# A nanobody against acylphosphatase

The target is an acylphosphatase from Alphaproteobacteria. The site spans several of its β-strands and an adjoining loop, and the binder is a 119-residue nanobody. All structures and binding effects here are computed estimates, untested by experiment.

Target sequence: MTAHRTAHVLIHGRVQGVSFRAWTQHQAQLHGLKGWVRNRRDGTVEAVFSGPEDLVKVMLKACHEGPGGSRVEKVEILDQGDPDHDFSSRFEIRETA

Starting nanobody: EVQLVESGGGLVQPGGSLRLSCAASGFLLRKRLMSWVRQAPGKGLEWIGRISVDASPYYNPSLKSLVTISRDNSKNTLYLQMNSLRAEDTATYYCARNAPGSSPRSNIWGQGTTVTVSS

The predicted pose of the binder on its target:
């Protein structure tokens, strides 16, 4: 059986205003991951990645580096587990919350 | 099978302290985002705070100085420490497990434990 996981994270650091959301969408789509990314008003980037466990791990590792121009200080795992809801077929950028 | 059971509520005097417990069964607390929420009599739900898988707490700013969320992974139990209690802290307190990446409406709730702050 293929292990599927959903990870919900907050990314801390100099991560807004540096194309982090567009970079995240591109990377997630390259790995075939579902989910979404958005800015938070507290200065963090919030993301959900859902798909094969190995690819979710690869994506989380990539988030520790981020795009050029960013400085990621921490990738905080808020929640993780088996998928329990449907995501859009495309990785989304959501409104700032 | 998944169950959350709150305990530790009761009558406490203003200025007092109380620690609430939330025992989880059917899943491991250390793997899930967990929250505390309260509901005062006749009022809506008020979010107190959460603790992430990385054990990083985040609190409602209006309650931040009064509460501490922690967990004991060996007992699979979540805690809410409350200090300097006031009459307006009288409420039923619930712990909740969030679904990954979903809204609070998707949470799994305990039955609640009642705290009364009165002279």
């Amino acid at each position: 059986m293929t292990a599927h996981r959903t990870a919900h994270v907050l990314i801390h650091g100099r991560v807004q205003g540096v194309s982090f959301r567009a970079w995240t969408q591109h990377q997630a789509q390259l790995h075939g991951l579902k989910g979404w990314v958005r800015n938070r008003r507290d200065g963090t980037v919030e993301a959900v990645f859902s798909g094969p466990e190995d690819l979710v791990k690869v994506m989380l590792k990539a988030c520790h580096e981020g795009p050029g121009g960013s400085r990621v200080e921490k990738v905080e795992i808020l929640d993780q587990g088996d998928p329990d809801h449907d995501f859009s077929s495309r990785f989304e950028i959501r409104e700032t919350a | 099978e998944v169950q959350l059971v709150e305990s530790g509520g009761g009558l406490v005097q203003p200025g007092g302290s109380l620690r609430l417990s939330c025992a989880a069964s059917g899943f491991l607390l250390r793997k899930r985002l967990m929250s505390w929420v309260r509901q005062a009599p006749g009022k809506g739900l008020e979010w107190i705070g959460r603790i992430s898988v990385d054990a990083s707490p985040y609190y409602n700013p209006s309650l931040k100085s009064l509460v501490t969320i922690s967990r004991d992974n060996s007992k699979n139990t979540l805690y809410l420490q409350m200090n300097s209690l006031r009459a307006e802290d009288t409420a039923t307190y619930y712990c909740a497990r969030n679904a990954p990446g979903s809204s609070p409406r998707s949470n799994i709730w305990g039955q609640g434990t009642t705290v009364t702050v009165s002279s």

Numbering is sequential along each chain. Initially, the nanobody's CDR1 and CDR2 loops lie along the target's K74–Q80 strand, while CDR3 touches target T6 and D79. Every mutation is in the binder, and each mutant is compared with its parent, the best design so far.

## CDR2 along the target strand

Q: Binder V53 makes backbone hydrogen bonds with target I77 and L78 and lies against I77 through Q80. Binder S56 hydrogen-bonds to target K74, while P57 has no steady partner. Assume V53A, S56T and P57T are introduced. Is binding predicted to drop?

A: No, it is predicted to rise greatly, and this mutant becomes the parent. A53 keeps the backbone bonds, and T56 adds packing against target E76. Binder L33 gains a backbone bond with target L78, binder R50 a salt bridge with E76, and binder R32 contact with G81. A smaller alanine and strand-favoring threonines may seat the loop better, though no mutation is isolated.

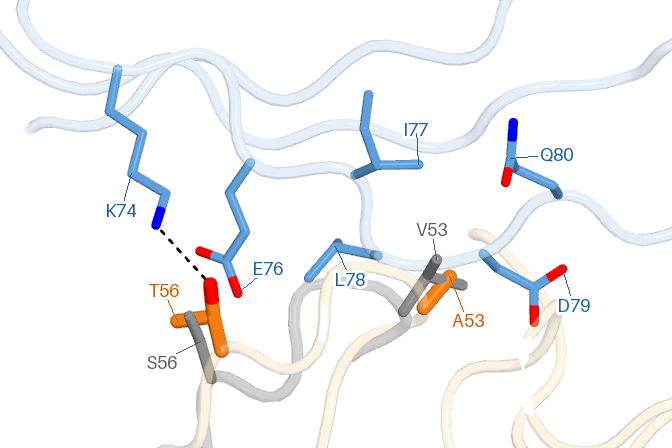
V53A and S56T beside target K74 and E76–Q80, with old side chains gray, new ones orange and target residues blue. Throughout, dashed lines are the polar contacts of just the one model drawn; the text goes by what most predictions agree on, which may be fewer bonds.

## CDR3 and the neighboring sheet

Q: Binder P100 rests on target H8, while R105 and S106 lack steady contacts. How does binding shift, if at all, with P100N, R105E and S106M?

A: It is predicted to shift sharply downward. No reliable pose emerges, so contacts cannot explain why. One possibility is that the added negative charge suits this acidic site poorly.

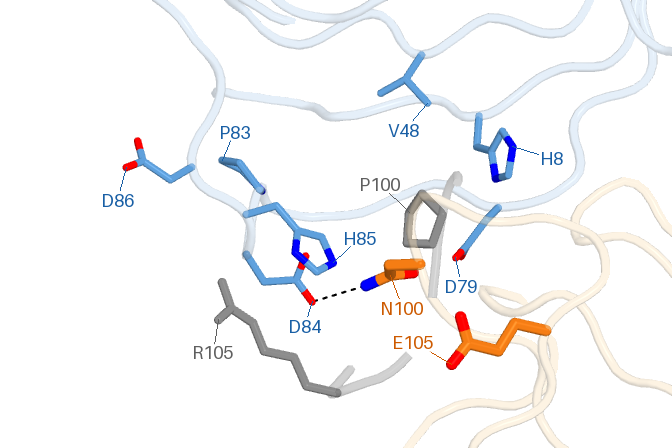
P100N and R105E, shown with target H8, D79 and P83–D86.

Q: Binder K31 pairs its backbone with target Q80, near the similarly charged target R5, and P100 touches target H8. Is K31R with P100F an improvement over the parent?

A: No, it is a predicted step backward. R31 behaves like the lysine, and F100 meets target T6 and D79–G81. However, binder R32 loses target G81 and binder R50 loses its salt bridge, so the ring may be accommodated at a cost in this parent.

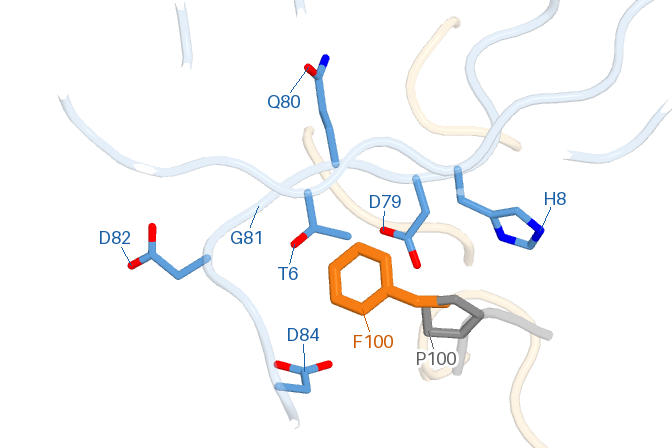
P100F among target T6, H8 and D79–D82.

## Around target E76 and L78

Q: Binder L33 packs against and hydrogen-bonds with target L78 and D79. Binder R50 and S52 both bond to target E76, and S52 also rests on L78. Should I expect L33F, R50Q and S52G to boost binding?

A: No, expect a steep decline, with no dependable placement of the binder. Removing two polar partners of E76 while enlarging a closely packed leucine plausibly spoils the fit.

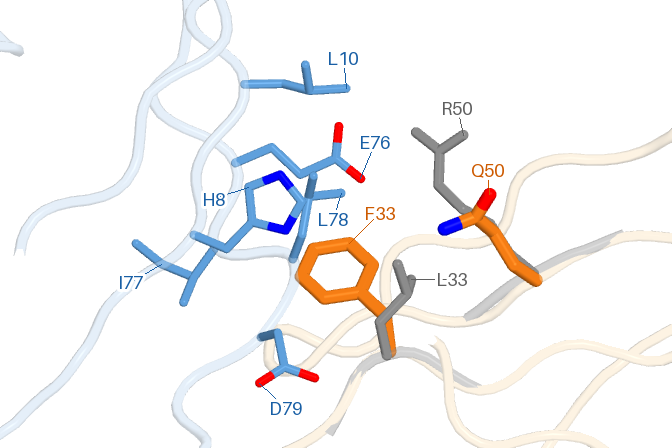
L33F and R50Q laid onto the parent's pose, near target E76–D79.

Q: Binder R50 forms a salt bridge with target E76, G101 grazes target H8, W36 and R38, and binder R105 has no steady contact. Up, down or flat: how do R50L, G101P and R105T affect binding?

A: Far down, by prediction, and the pose is uncertain. Losing two arginines may weaken attraction to the acidic strand, and proline may restrict CDR3.

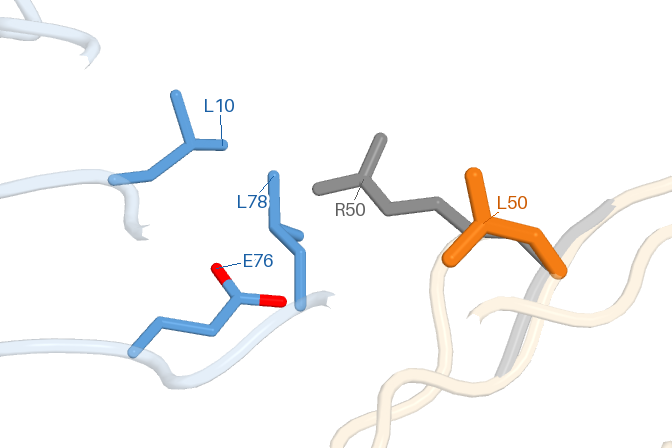
R50L superimposed on the parent's pose, beside target L10, E76 and L78.

## The two ends of the strand

Q: Binder K31 pairs with target Q80, T56 touches target K74 and E76, and binder T57 has no steady partner. Assume K31R, T56S and T57P are introduced. Is binding predicted to drop?

A: Yes, it is predicted to drop heavily. R31 preserves the lysine's contacts, but S56 loses packing against target E76, as does binder D54 against target I77. Since A53 remains, the threonines probably contributed to the earlier gain, perhaps by shaping CDR2.

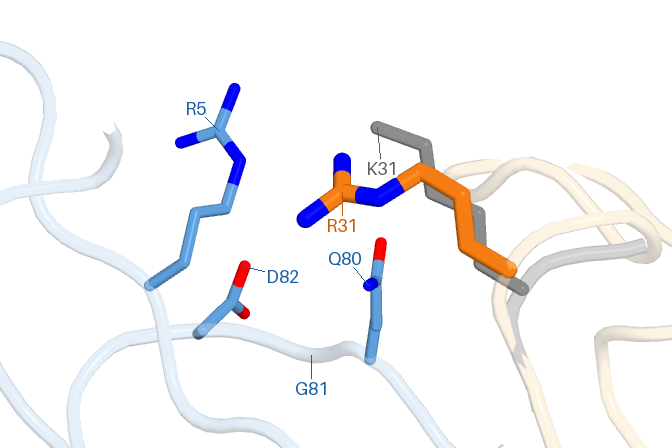
K31R with target R5 and Q80–D82.

Q: Next to the backbone bond from binder K31 to target Q80, R32 forms a salt bridge with target D79 and touches G81. Binder S52 hydrogen-bonds to target E76. How does binding shift with K31Y, R32Q and S52R?

A: Predicted binding shifts far downward, leaving no trustworthy pose. Glutamine cannot replace the charge facing D79, and arginine may not fit the serine's space.

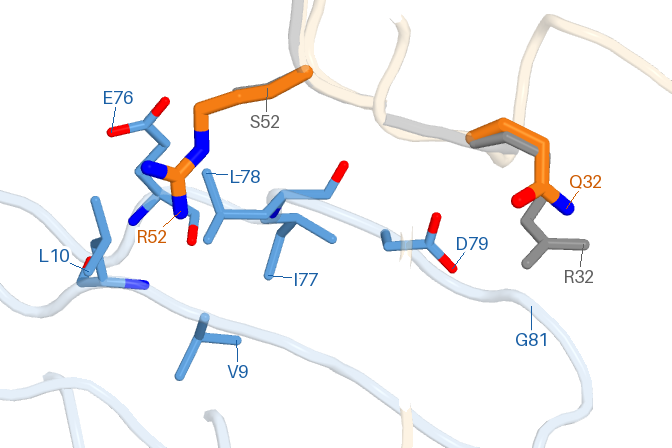
S52R and R32Q placed on the parent's pose, along target E76–D79 and G81.

Q: Binder K31 bonds to the backbone of target Q80, whereas Y58 makes no lasting contact. Is K31R with Y58S an improvement?

A: No, it is predicted to be on par, and the parent stays. R31 keeps the backbone bond, and S58 only brushes target E76. Binder R32 loses target G81 and binder R50 loses its salt bridge, suggesting that neither contact is essential.

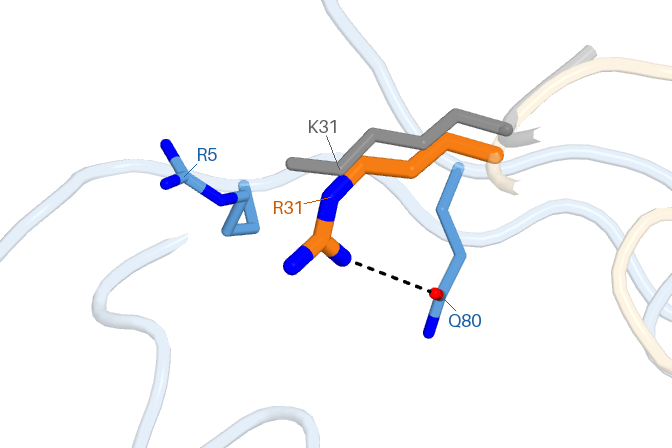
K31R beside target R5 and Q80.

Q: Binder K31 pairs with target Q80, binder T56 meets K74 and E76, and binder G101 skims H8, W36 and R38. Should I expect K31Y, T56H and G101Y to boost binding?

A: No, expect little change, so the parent is kept. Y31 retains the backbone bond and leans on Q80, while H56 hydrogen-bonds to E76 instead of K74. Y101 contacts target T6, H8 and V48 and hydrogen-bonds to D79. These gains may be offset because binder R32 loses G81, L33 its packing against L78, and R50 its salt bridge.

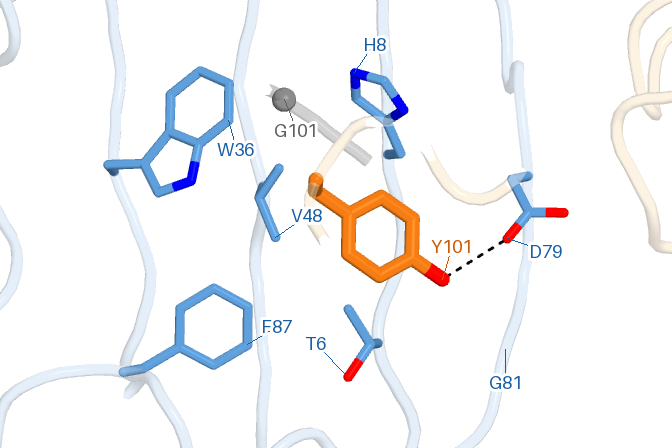
G101Y among target T6, H8, W36, V48 and D79.

## The sheet face and adjoining loop

Q: Binder S103 scarcely reaches target D86, and S106 has no steady contact. Up, down or flat: how do S103I and S106F affect binding?

A: Up, by prediction, and both mutations are carried forward. I103 nestles against target L10, R40 and L78, while F106 finds no steady partner. Binder P100 moves from target H8 to the G81–P83 loop, and binder R50 loses its salt bridge. Burying isoleucine against two leucines is the likeliest benefit, although F106 could help indirectly.

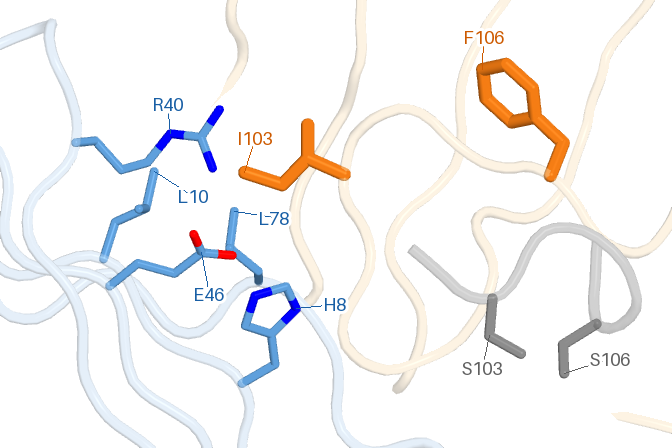
S103I and S106F with target L10, R40 and L78, the old binder laid onto the new pose.

Q: Binder T56 contacts target K74 and E76, and P100 now lies against target G81–P83. Assume T56S and P100N are introduced. Is binding predicted to drop?

A: Yes, it is predicted to drop. S56 keeps both contacts, N100 touches target D79 and P83 and bonds to the G81 backbone, and binder R50 regains its salt bridge. The contacts do not explain the decline, though burying a polar amide may be costly.

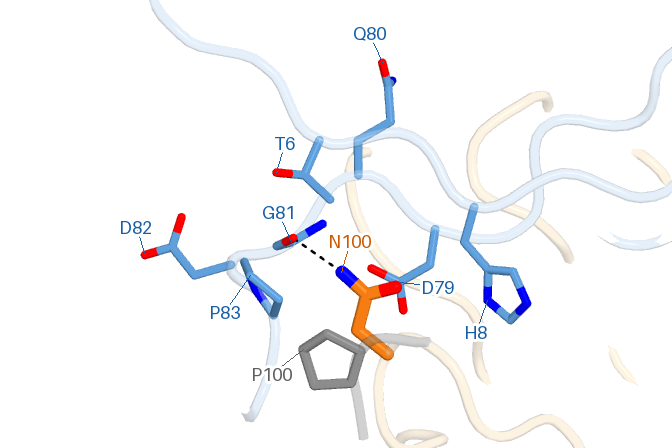
P100N beside target D79–P83.

## Around the strand's acidic residues

Q: Binder R32 pairs with the charge of target D79. Binder D54 hydrogen-bonds to the backbone of target I77, close to the likewise negative E76. How does binding shift with R32L and D54L?

A: It shifts steeply downward in the prediction, with no reliable pose. Any relief of repulsion is probably outweighed because leucine side chains form neither salt bridges nor hydrogen bonds.

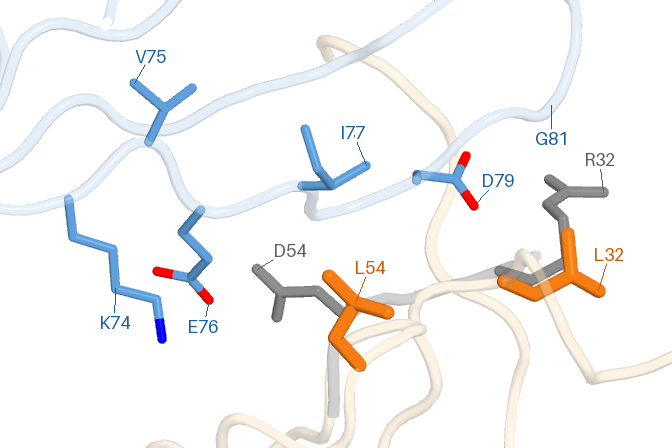
D54L and R32L overlaid on the parent's pose, near target E76, I77 and D79.

Q: Binder L33 lies against target L78 and D79, binder S52 bonds to E76, and binder G101 grazes H8, W36 and V48. Is the L33K, S52F, G101R mutant an improvement?

A: No, it is a large predicted step backward, and its placement is uncertain. Lysine may suit the nonpolar L78 poorly, while phenylalanine removes a hydrogen bond and may crowd the strand.

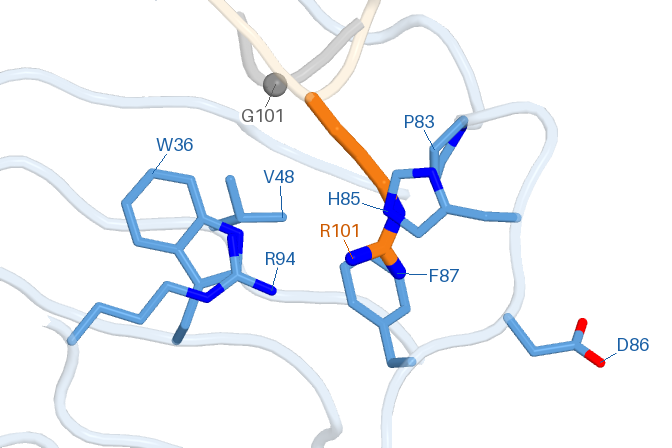
G101R set onto the parent's pose, near target W36, V48 and H85–F87.

Q: Binder R32 engages target D79 and G81, and T56 hydrogen-bonds to target K74. Should I expect R32G and T56I to boost binding?

A: No, expect a severe decline. The model settles on no convincing pose, possibly because polar links vanish at both ends of the strand.

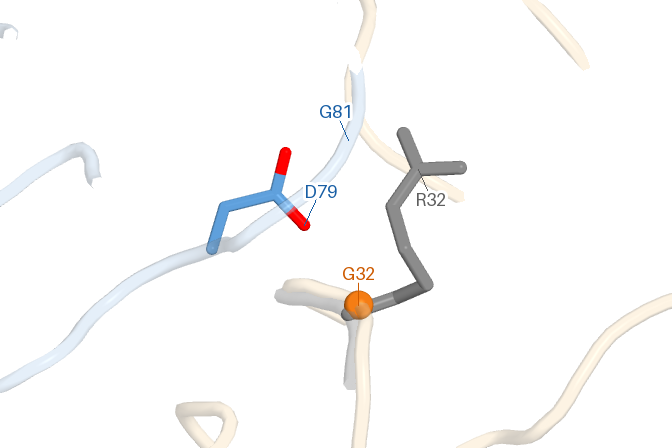
R32G on the parent's pose, opposite target D79 and G81.

Q: Binder R32 holds target D79, while G101 lightly touches target H8, W36 and V48. Up, down or flat: how do R32Q and G101K affect binding?

A: Sharply down, as computed, with no dependable pose. A positive charge in CDR3 apparently cannot substitute for R32. Every mutant lacking that arginine fares badly, although each carries other mutations.

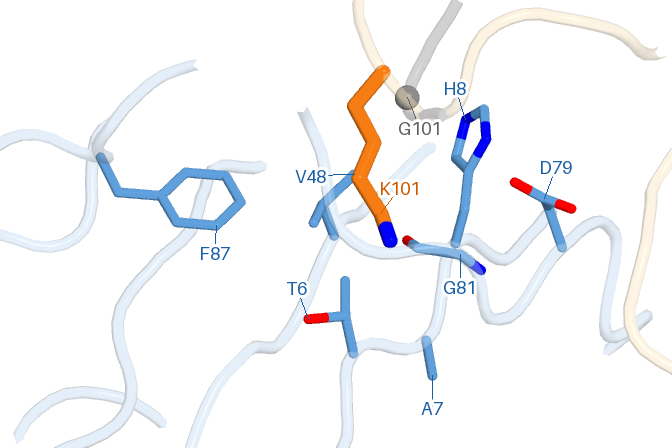
G101K laid onto the parent's pose, near target T6, H8, V48 and D79.

Q: Binder K31 pairs with target Q80, binder N98 lacks steady contacts, and P100 rests on target G81–P83. Assume K31R, N98H and P100F are introduced. Is binding predicted to drop?

A: No, it is predicted to rise, and all three are kept. R31 adds a hydrogen bond to the Q80 backbone, H98 brushes target D79, and F100 spreads across target T6–H8, D79–G81 and P83. K31R with P100F lowered predicted binding earlier, so H98, I103 or F106 may help position the ring.

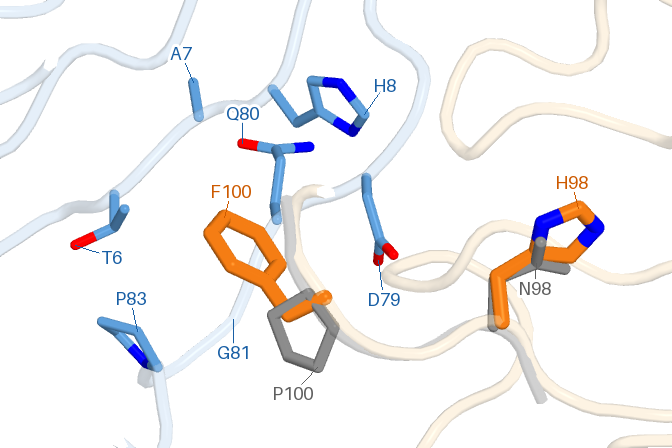
P100F and N98H with target T6–H8, D79–G81 and P83.

## The whole interface

The best design carries K31R, V53A, S56T, P57T, N98H, P100F, S103I and S106F. It is predicted to bind far better than the starting nanobody, with a confidently modeled interface.

Final sequence: EVQLVESGGGLVQPGGSLRLSCAASGFLLRRRLMSWVRQAPGKGLEWIGRISADATTYYNPSLKSLVTISRDNSKNTLYLQMNSLRAEDTATYYCARHAFGSIPRFNIWGQGTTVTVSS

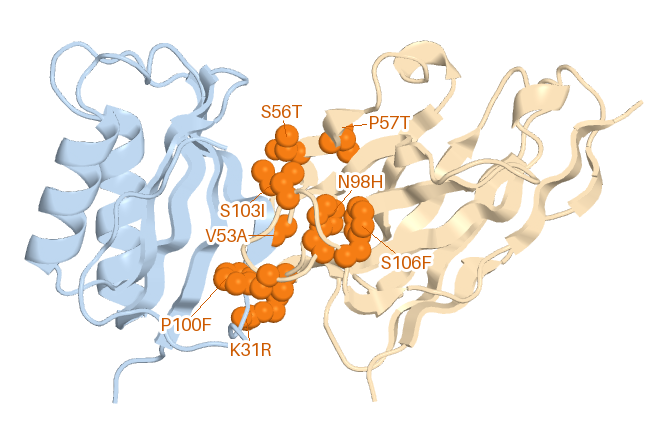
The final complex, with the target pale blue, the binder pale orange and mutated side chains as orange spheres.

The predictions favor a binder that follows the target strand, using backbone hydrogen bonds from binder positions 31, 33, 53 and 54 to target I77–Q80. The preferred side chains are arginine at 32 facing target D79, leucine at 33 against L78, a small hydrogen-bonding serine at 52 beside E76, and aspartate at 54 for the I77 backbone. Alanine at 53 and threonines at 56 and 57 are favored as a group.

In CDR3, the predictions favor nonpolar packing: isoleucine at 103 against target L10 and L78 and, with suitable neighbors, phenylalanine at 100 between the sheet and loop. They disfavor combinations that remove R32, put bulk at 52 or strip polar partners from the strand, and extra contacts alone do not ensure better predicted binding.